Interviewer: The target is the bacterial putative regulatory protein EII23_01380: MARERVINIGFGNFVLAGRIVGMVSSASLPMKRLREDARAAGRLIDATQGRKTRSILITDSNHVILSAIQPETLSQRFAQEESS

The starting binder is an antibody Fv: VH: EVQLVQSGAEVKKPGSSVKVSCKASGGTFSDYSFSWVRQAPGQGLEWMGVIILFVDFTNYAQKFQGRVTITADESTSTAYMELSSLRSEDTAVYYCARRSVDEGMGFALAYWGQGTLVTVSS VL: NFMLTQPHSVSESPGKTVTISCTRSSGSIGRRYVQWYQQRPGSAPTTVIYDDSKRPSGVPDRFSGSIDSSSNSASLTISGLKTEDEADYYCQSFSLSKMSWVFGGGTKLTVL

How does it sit on the target?

Designer: All the structures and binding outcomes here are computed, not measured. H: and L: mark the binder's heavy and light chains, each numbered sequentially, and target residues carry no prefix.

In CDR-H2, H:Phe54, H:Val55 and H:Phe57 cover a hydrophobic patch that includes Val24, Leu34, Ile58 and Val64. CDR-H3 meets the loop from Asp60 to Asn62. CDR-L3 rests on Ile20, Val21, Gly22 and Phe78, while the other light-chain loops reach Arg19 and both ends of the target. This design is the current lead until a variant beats it.

Interviewer: Does isoleucine in place of H:Asp31, together with glutamate in place of L:Phe94, help or harm binding?

Designer: It harms predicted binding. H:Asp31 forms a salt bridge with Arg43 and a backbone hydrogen bond to Asn62, and L:Phe94 lies against Val21. The variant has no reliable pose. Losing the charge pair or putting an acid beside valine could each be costly, but their effects can't be separated.

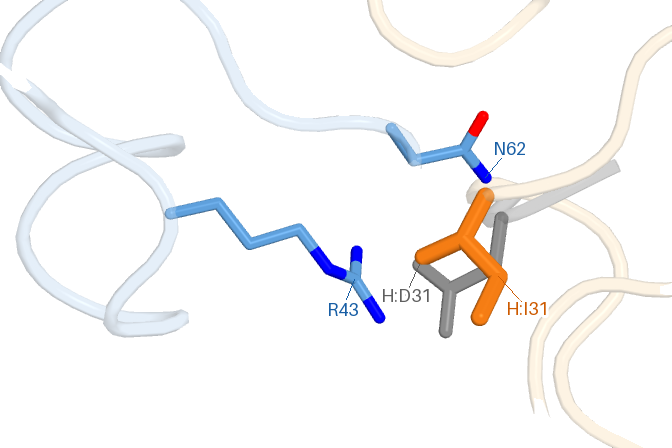
Isoleucine in place of H:Asp31, overlaid on the earlier pose near Arg43 and Asn62, with the old side chain gray, the new one orange and target residues blue. Here and below, any dashes link polar atoms that lie close in one sampled model; the text follows the consensus of the predictions, so the two can differ.

Interviewer: Would you keep or drop aspartate in place of H:Gly106?

Designer: Drop it; predicted binding suffers badly. The glycine only grazes Arg19 and Asp60. The variant's placement is uncertain, but an aspartate probably crowds that spot and may repel Asp60.

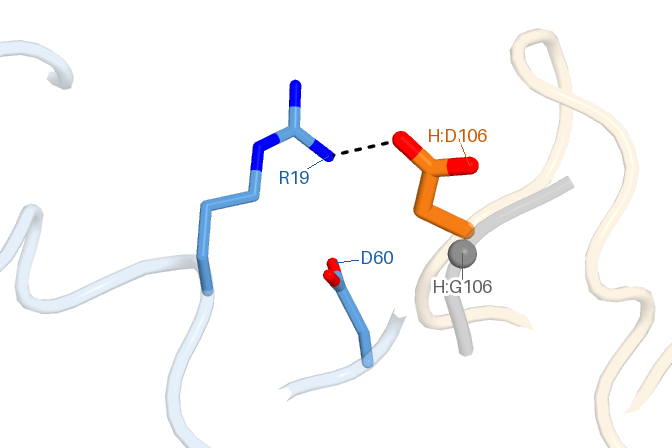
Aspartate in place of H:Gly106, with target Arg19 and Asp60.

Interviewer: With isoleucine in place of L:Arg32, does the binder become less sticky?

Designer: Yes, far less sticky in the prediction. The arginine hydrogen-bonds to the backbone of Ala17 and Ile20. An isoleucine side chain can't do that, which may be why no dependable pose emerges.

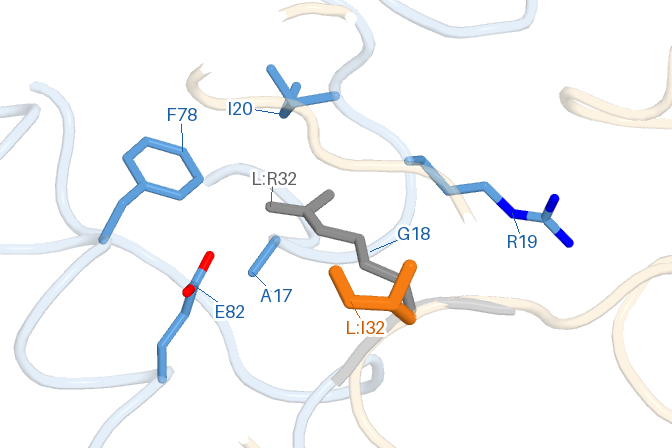
Isoleucine in place of L:Arg32, overlaid on the earlier pose near target Ala17, Ile20 and Glu82.

Interviewer: Is glycine in place of L:Arg32 bad news for binding?

Designer: Yes, the prediction is very bad news, again without a settled pose. Glycine also gives up the side-chain hydrogen bonds. Since both a bulky and a tiny replacement fail, I infer that arginine's long reach and polar tip matter.

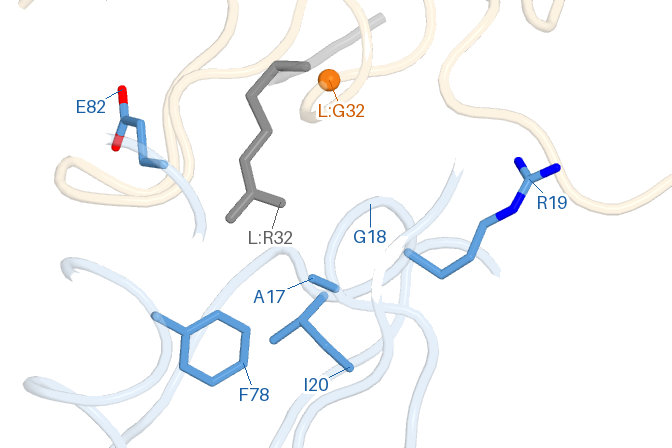
Glycine in place of L:Arg32, with target Ala17, Ile20 and Glu82.

Interviewer: Does the variant with tryptophan in place of L:Tyr33 gain or lose affinity?

Designer: It loses predicted affinity. The tyrosine lies against Arg3 and Arg19. The larger ring may fit poorly there, though the modelled complex is too uncertain to show it.

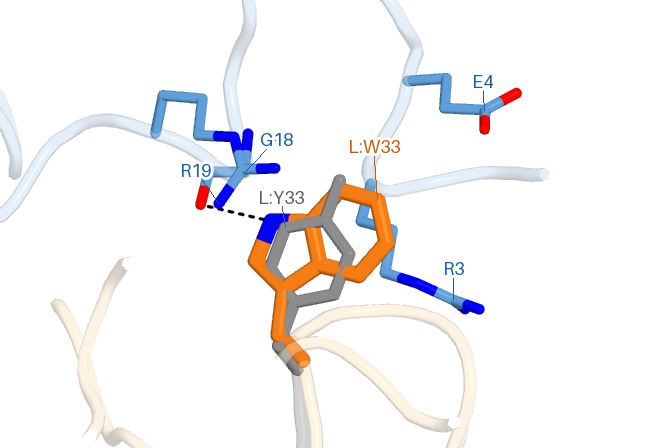
Tryptophan in place of L:Tyr33, with target Arg3, Glu4, Gly18 and Arg19.

Interviewer: Tell me plainly whether glutamine in place of L:Asp52 helps or harms.

Designer: It harms computed binding greatly. The aspartate makes a salt bridge with Arg3, which neutral glutamine can't preserve. The variant can't be placed with confidence.

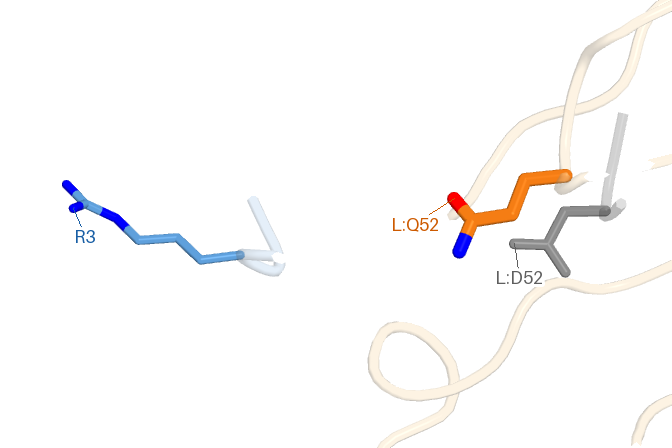
Glutamine in place of L:Asp52, with target Arg3.

Interviewer: And glutamate in place of L:Asp52: keep it or drop it?

Designer: Drop it; expected binding falls steeply, and the pose is again unresolved. Glutamate retains the charge, so charge alone isn't enough. In this lead, aspartate's shorter side chain may suit the geometry near Arg3.

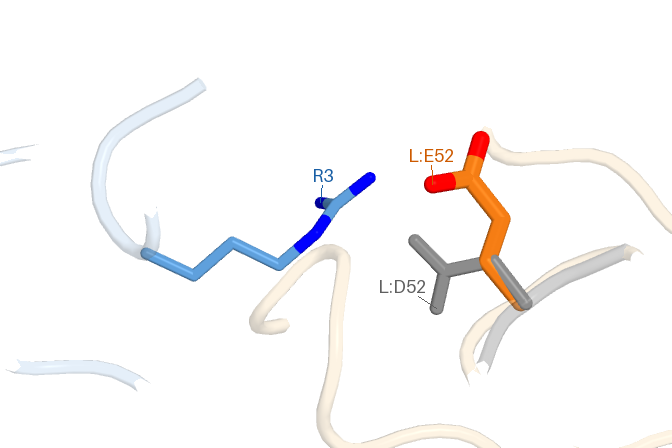
Glutamate in place of L:Asp52, overlaid on the earlier pose near target Arg3.

Interviewer: With asparagine in place of H:Phe107 and lysine in place of L:Phe94, is the binder less sticky?

Designer: No, it is predicted to be stickier, and both edits enter the current lead. H:Phe107 rests on Arg19, Ile20, Val21 and Asp60, whereas the asparagine only brushes Gly18, Val21 and Asp60. The lysine trades ring packing on Val21 for a hydrogen bond to the Ile20 backbone.

Elsewhere, L:Ser28 gains a backbone hydrogen bond with Glu82, and L:Arg32 settles against that residue. L:Gly30 and L:Arg31 lose their bonds to the backbones of Arg3 and Glu82, respectively, and H:Phe54 leaves Ala41. The new polar contacts may outweigh the losses, but neither edit can take the credit alone.

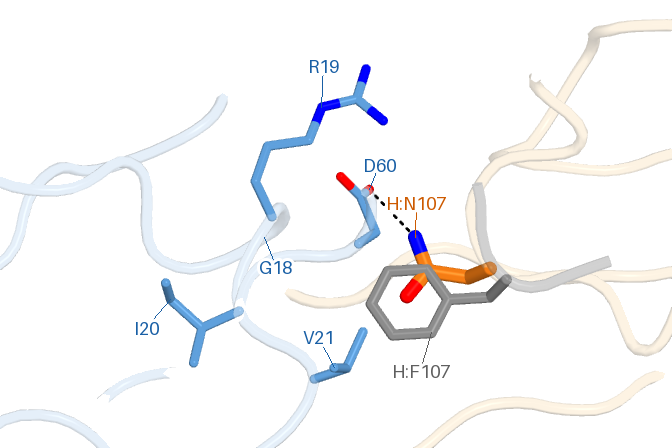
Asparagine in place of H:Phe107, with target Gly18 through Val21 and Asp60.

Interviewer: Is glutamate in place of L:Gly30 bad news?

Designer: Yes, very bad news for predicted binding. In the current lead, this glycine just skims Ala2 and Arg3. The variant has no trustworthy pose, so I can only suggest that the loop needs glycine's small size or backbone freedom.

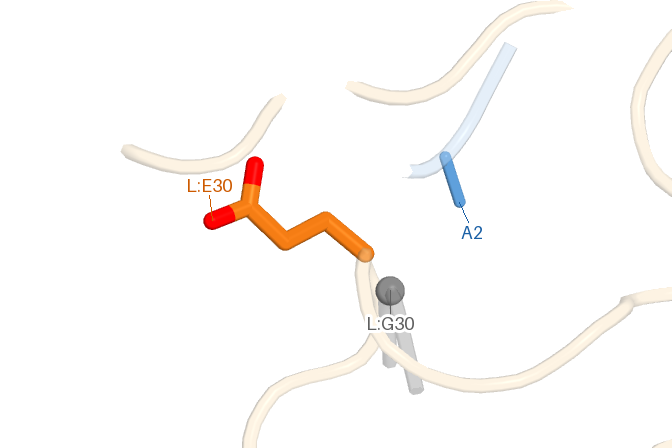
Glutamate in place of L:Gly30, overlaid on the earlier pose near target Ala2.

Interviewer: Does lysine in place of H:Arg99 gain or lose affinity?

Designer: It loses a great deal of computed affinity. The arginine leans on Asp60 and hydrogen-bonds to its backbone. Lysine keeps the charge but yields no convincing pose, which suggests that the site favors arginine's flat, hydrogen-bonding guanidinium group.

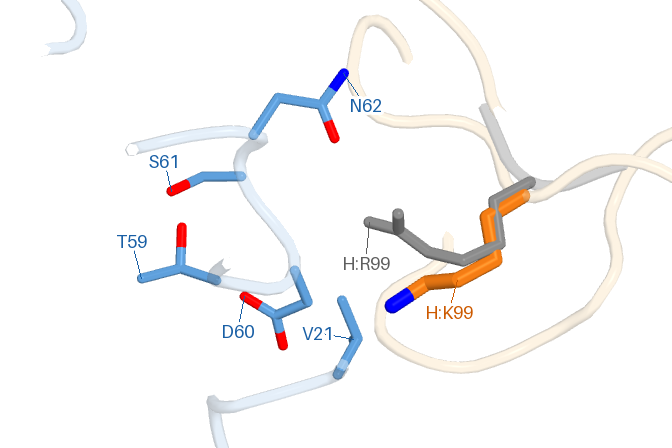
Lysine in place of H:Arg99, overlaid on the earlier pose near target Val21, Asp60 and Asn62.

Interviewer: Does leucine in place of L:Asp52 help or harm?

Designer: It harms predicted binding. In the current lead, the aspartate has no consistent target contact, and leucine has none either, so the effect looks indirect. L:Arg31 and L:Arg32 both lose their packing against Glu82, although H:Asn107 gains a hydrogen bond to the Gly18 backbone. The aspartate may help position the neighboring loop.

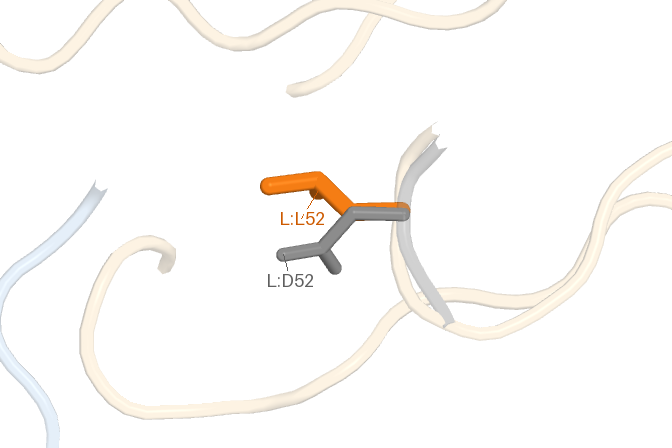
Leucine in place of L:Asp52, with the old binder overlaid on the new pose and no target residue close enough to draw.

Interviewer: Would you keep or drop asparagine in place of L:Ser28?

Designer: Keep it; predicted binding improves, and it joins the current lead. Asparagine retains serine's backbone-to-backbone hydrogen bond with Glu82. It also rests against Ser84 and bonds to its backbone, while L:Leu96 gains contact with Gly22. The longer polar side chain plausibly gives a better hold on the target's C-terminus.

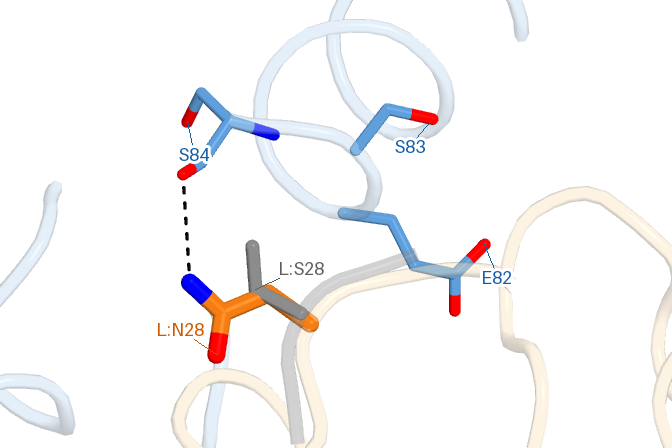
Asparagine in place of L:Ser28, with target Glu82, Ser83 and Ser84.

Interviewer: With aspartate in place of L:Tyr33, does the binder become less sticky?

Designer: No, it is predicted to be about equally sticky, so the current lead keeps tyrosine. The ring lies against Arg3, Gly18 and Arg19, with a hydrogen bond to Arg19. Aspartate forms a salt bridge with Arg5 instead, and L:Arg31 exchanges its Arg5 contact and its bond to the Glu81 backbone for contacts with Ala2 and Arg3. The gains and losses seem to cancel.

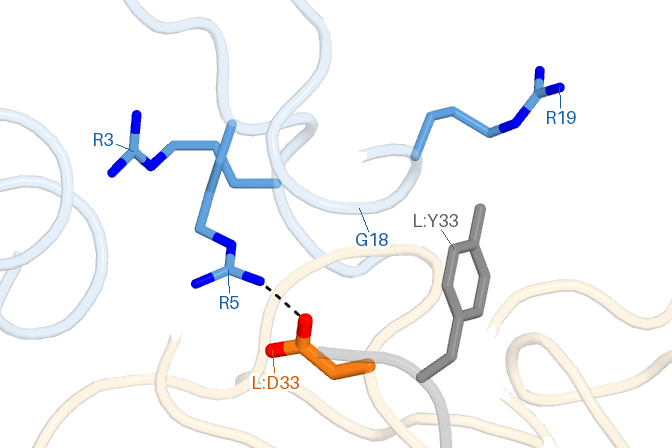
Aspartate in place of L:Tyr33, with target Arg3, Arg5, Gly18 and Arg19.

Interviewer: Is threonine in place of H:Asn107 bad news?

Designer: Yes, it's bad news for modelled binding. In the current lead, the asparagine hydrogen-bonds to Asp60, while threonine makes only glancing contact with Gly18, Val21 and Asp60. It may be too short to bond or pack well. L:Arg24 gains a salt bridge with Glu82 and L:Met99 meets Met23, apparently without making up the loss.

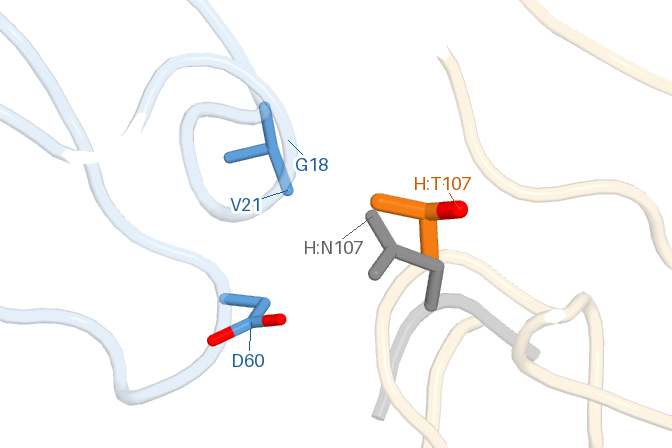
Threonine in place of H:Asn107, with target Gly18, Val21 and Asp60.

Interviewer: Take histidine in place of H:Gly106 with tryptophan in place of L:Val34. Does that variant gain or lose affinity?

Designer: It loses predicted affinity. Histidine presses against Arg19 and Asp60, where glycine has no lasting contact, and neither L:Val34 nor its replacement steadily engages the target. The binder shifts, picking up contacts with Val21, Gly22 and Glu82, while L:Arg31 leaves Arg5 and loses its bond to the Glu81 backbone. Added bulk may drive the shift, but either edit could be responsible.

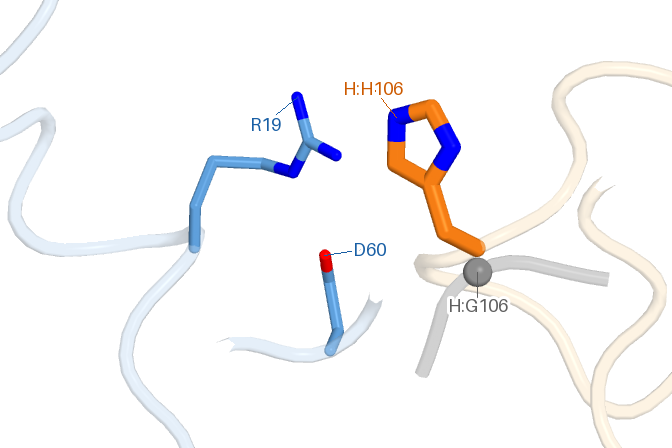
Histidine in place of H:Gly106, with target Arg19 and Asp60.

Interviewer: Tell me whether lysine in place of L:Arg31 helps or harms.

Designer: It harms predicted binding severely. Both side chains lie against Arg5, Glu81 and Glu82, with their positive charge close to that of Arg5. Lysine, however, lacks arginine's hydrogen bonds to the backbone of Glu81 and Ser84, and L:Leu96 comes away from Gly22. Those bonds are the likely difference, since the charge is unchanged.

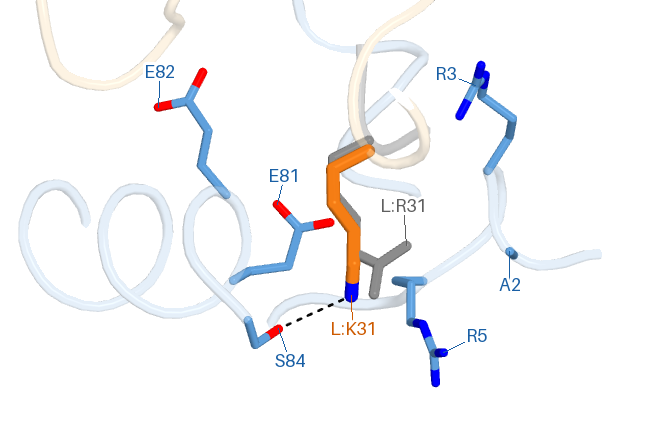
Lysine in place of L:Arg31, with target Arg5, Glu81, Glu82 and Ser84.

Interviewer: Would you keep or drop threonine in place of H:Phe54?

Designer: Drop it; computed binding suffers heavily. In the current lead, the ring covers Ile58, Asn62 and Val64. Threonine is probably too small and polar for that largely hydrophobic surface, and the variant finds no clear pose.

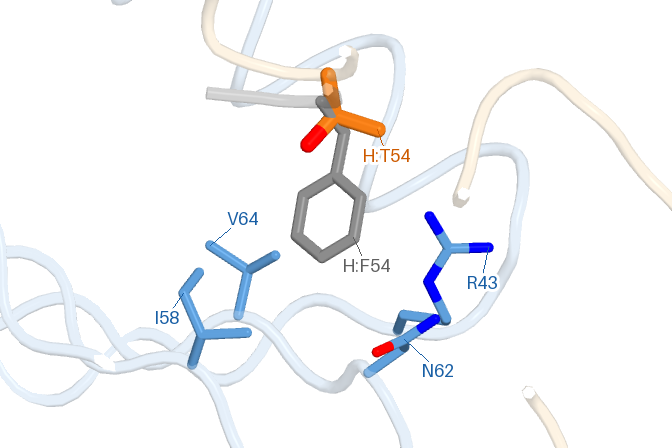
Threonine in place of H:Phe54, overlaid on the earlier pose near target Arg43, Ile58, Asn62 and Val64.

Interviewer: With leucine in place of H:Asn107, is the binder less sticky?

Designer: No, it is predicted to be stickier, and this becomes the current lead. Leucine gives up the hydrogen bond to Asp60 and nestles against Val21 and Asp60. L:Lys94 moves its hydrogen bond from the backbone of Ile20 to that of Val21, while H:Val55 loses Leu34 and L:Arg31 loses its bond to Glu81. I infer that good nonpolar packing here is worth more than asparagine's bond, and that threonine offers neither.

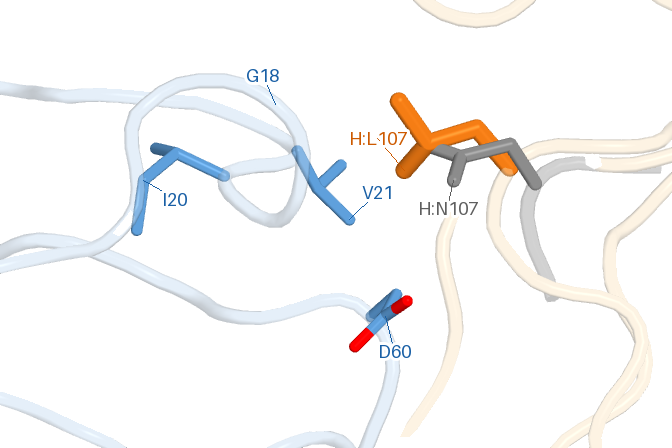
Leucine in place of H:Asn107, with target Gly18, Ile20, Val21 and Asp60.

Interviewer: Which design ranks best overall?

Designer: That one, with predicted binding far better than the start and a confidently modelled interface. It carries leucine in place of H:Phe107, asparagine in place of L:Ser28 and lysine in place of L:Phe94.

Its sequence is: VH: EVQLVQSGAEVKKPGSSVKVSCKASGGTFSDYSFSWVRQAPGQGLEWMGVIILFVDFTNYAQKFQGRVTITADESTSTAYMELSSLRSEDTAVYYCARRSVDEGMGLALAYWGQGTLVTVSS VL: NFMLTQPHSVSESPGKTVTISCTRSSGNIGRRYVQWYQQRPGSAPTTVIYDDSKRPSGVPDRFSGSIDSSSNSASLTISGLKTEDEADYYCQSKSLSKMSWVFGGGTKLTVL

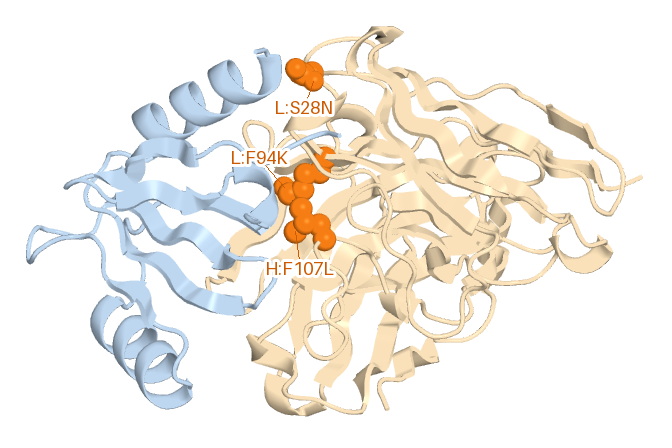
The whole final complex, with the target pale blue, the binder pale orange and side chains that differ from the start as orange spheres.

Interviewer: What does this target want from a binder?

Designer: The predictions favor hydrogen bonds to its exposed backbone, alongside well-fitted hydrophobic packing. H:Arg99 holds the Asp60 loop, and L:Arg31 and L:Asn28 hold the C-terminus, where L:Arg32 now forms salt bridges with Glu81 and Glu82. For packing, they favor a large ring at H:Phe54, near Val64, and leucine at H:107, against Val21. L:Lys94 bonds to the Val21 backbone and H:Asp31 pairs with Arg43, though no variant isolates either.

They disfavor replacing those arginines, even with lysine at H:Arg99 or L:Arg31, and putting acids at H:Gly106 or L:Gly30. L:Tyr33 tolerates aspartate, while tryptophan fares worse. L:Asp52 is best left alone, even where it has no steady contact with the target. Preserving a charge is no guarantee of preserving predicted binding, so match the side chain's length and hydrogen-bonding geometry too.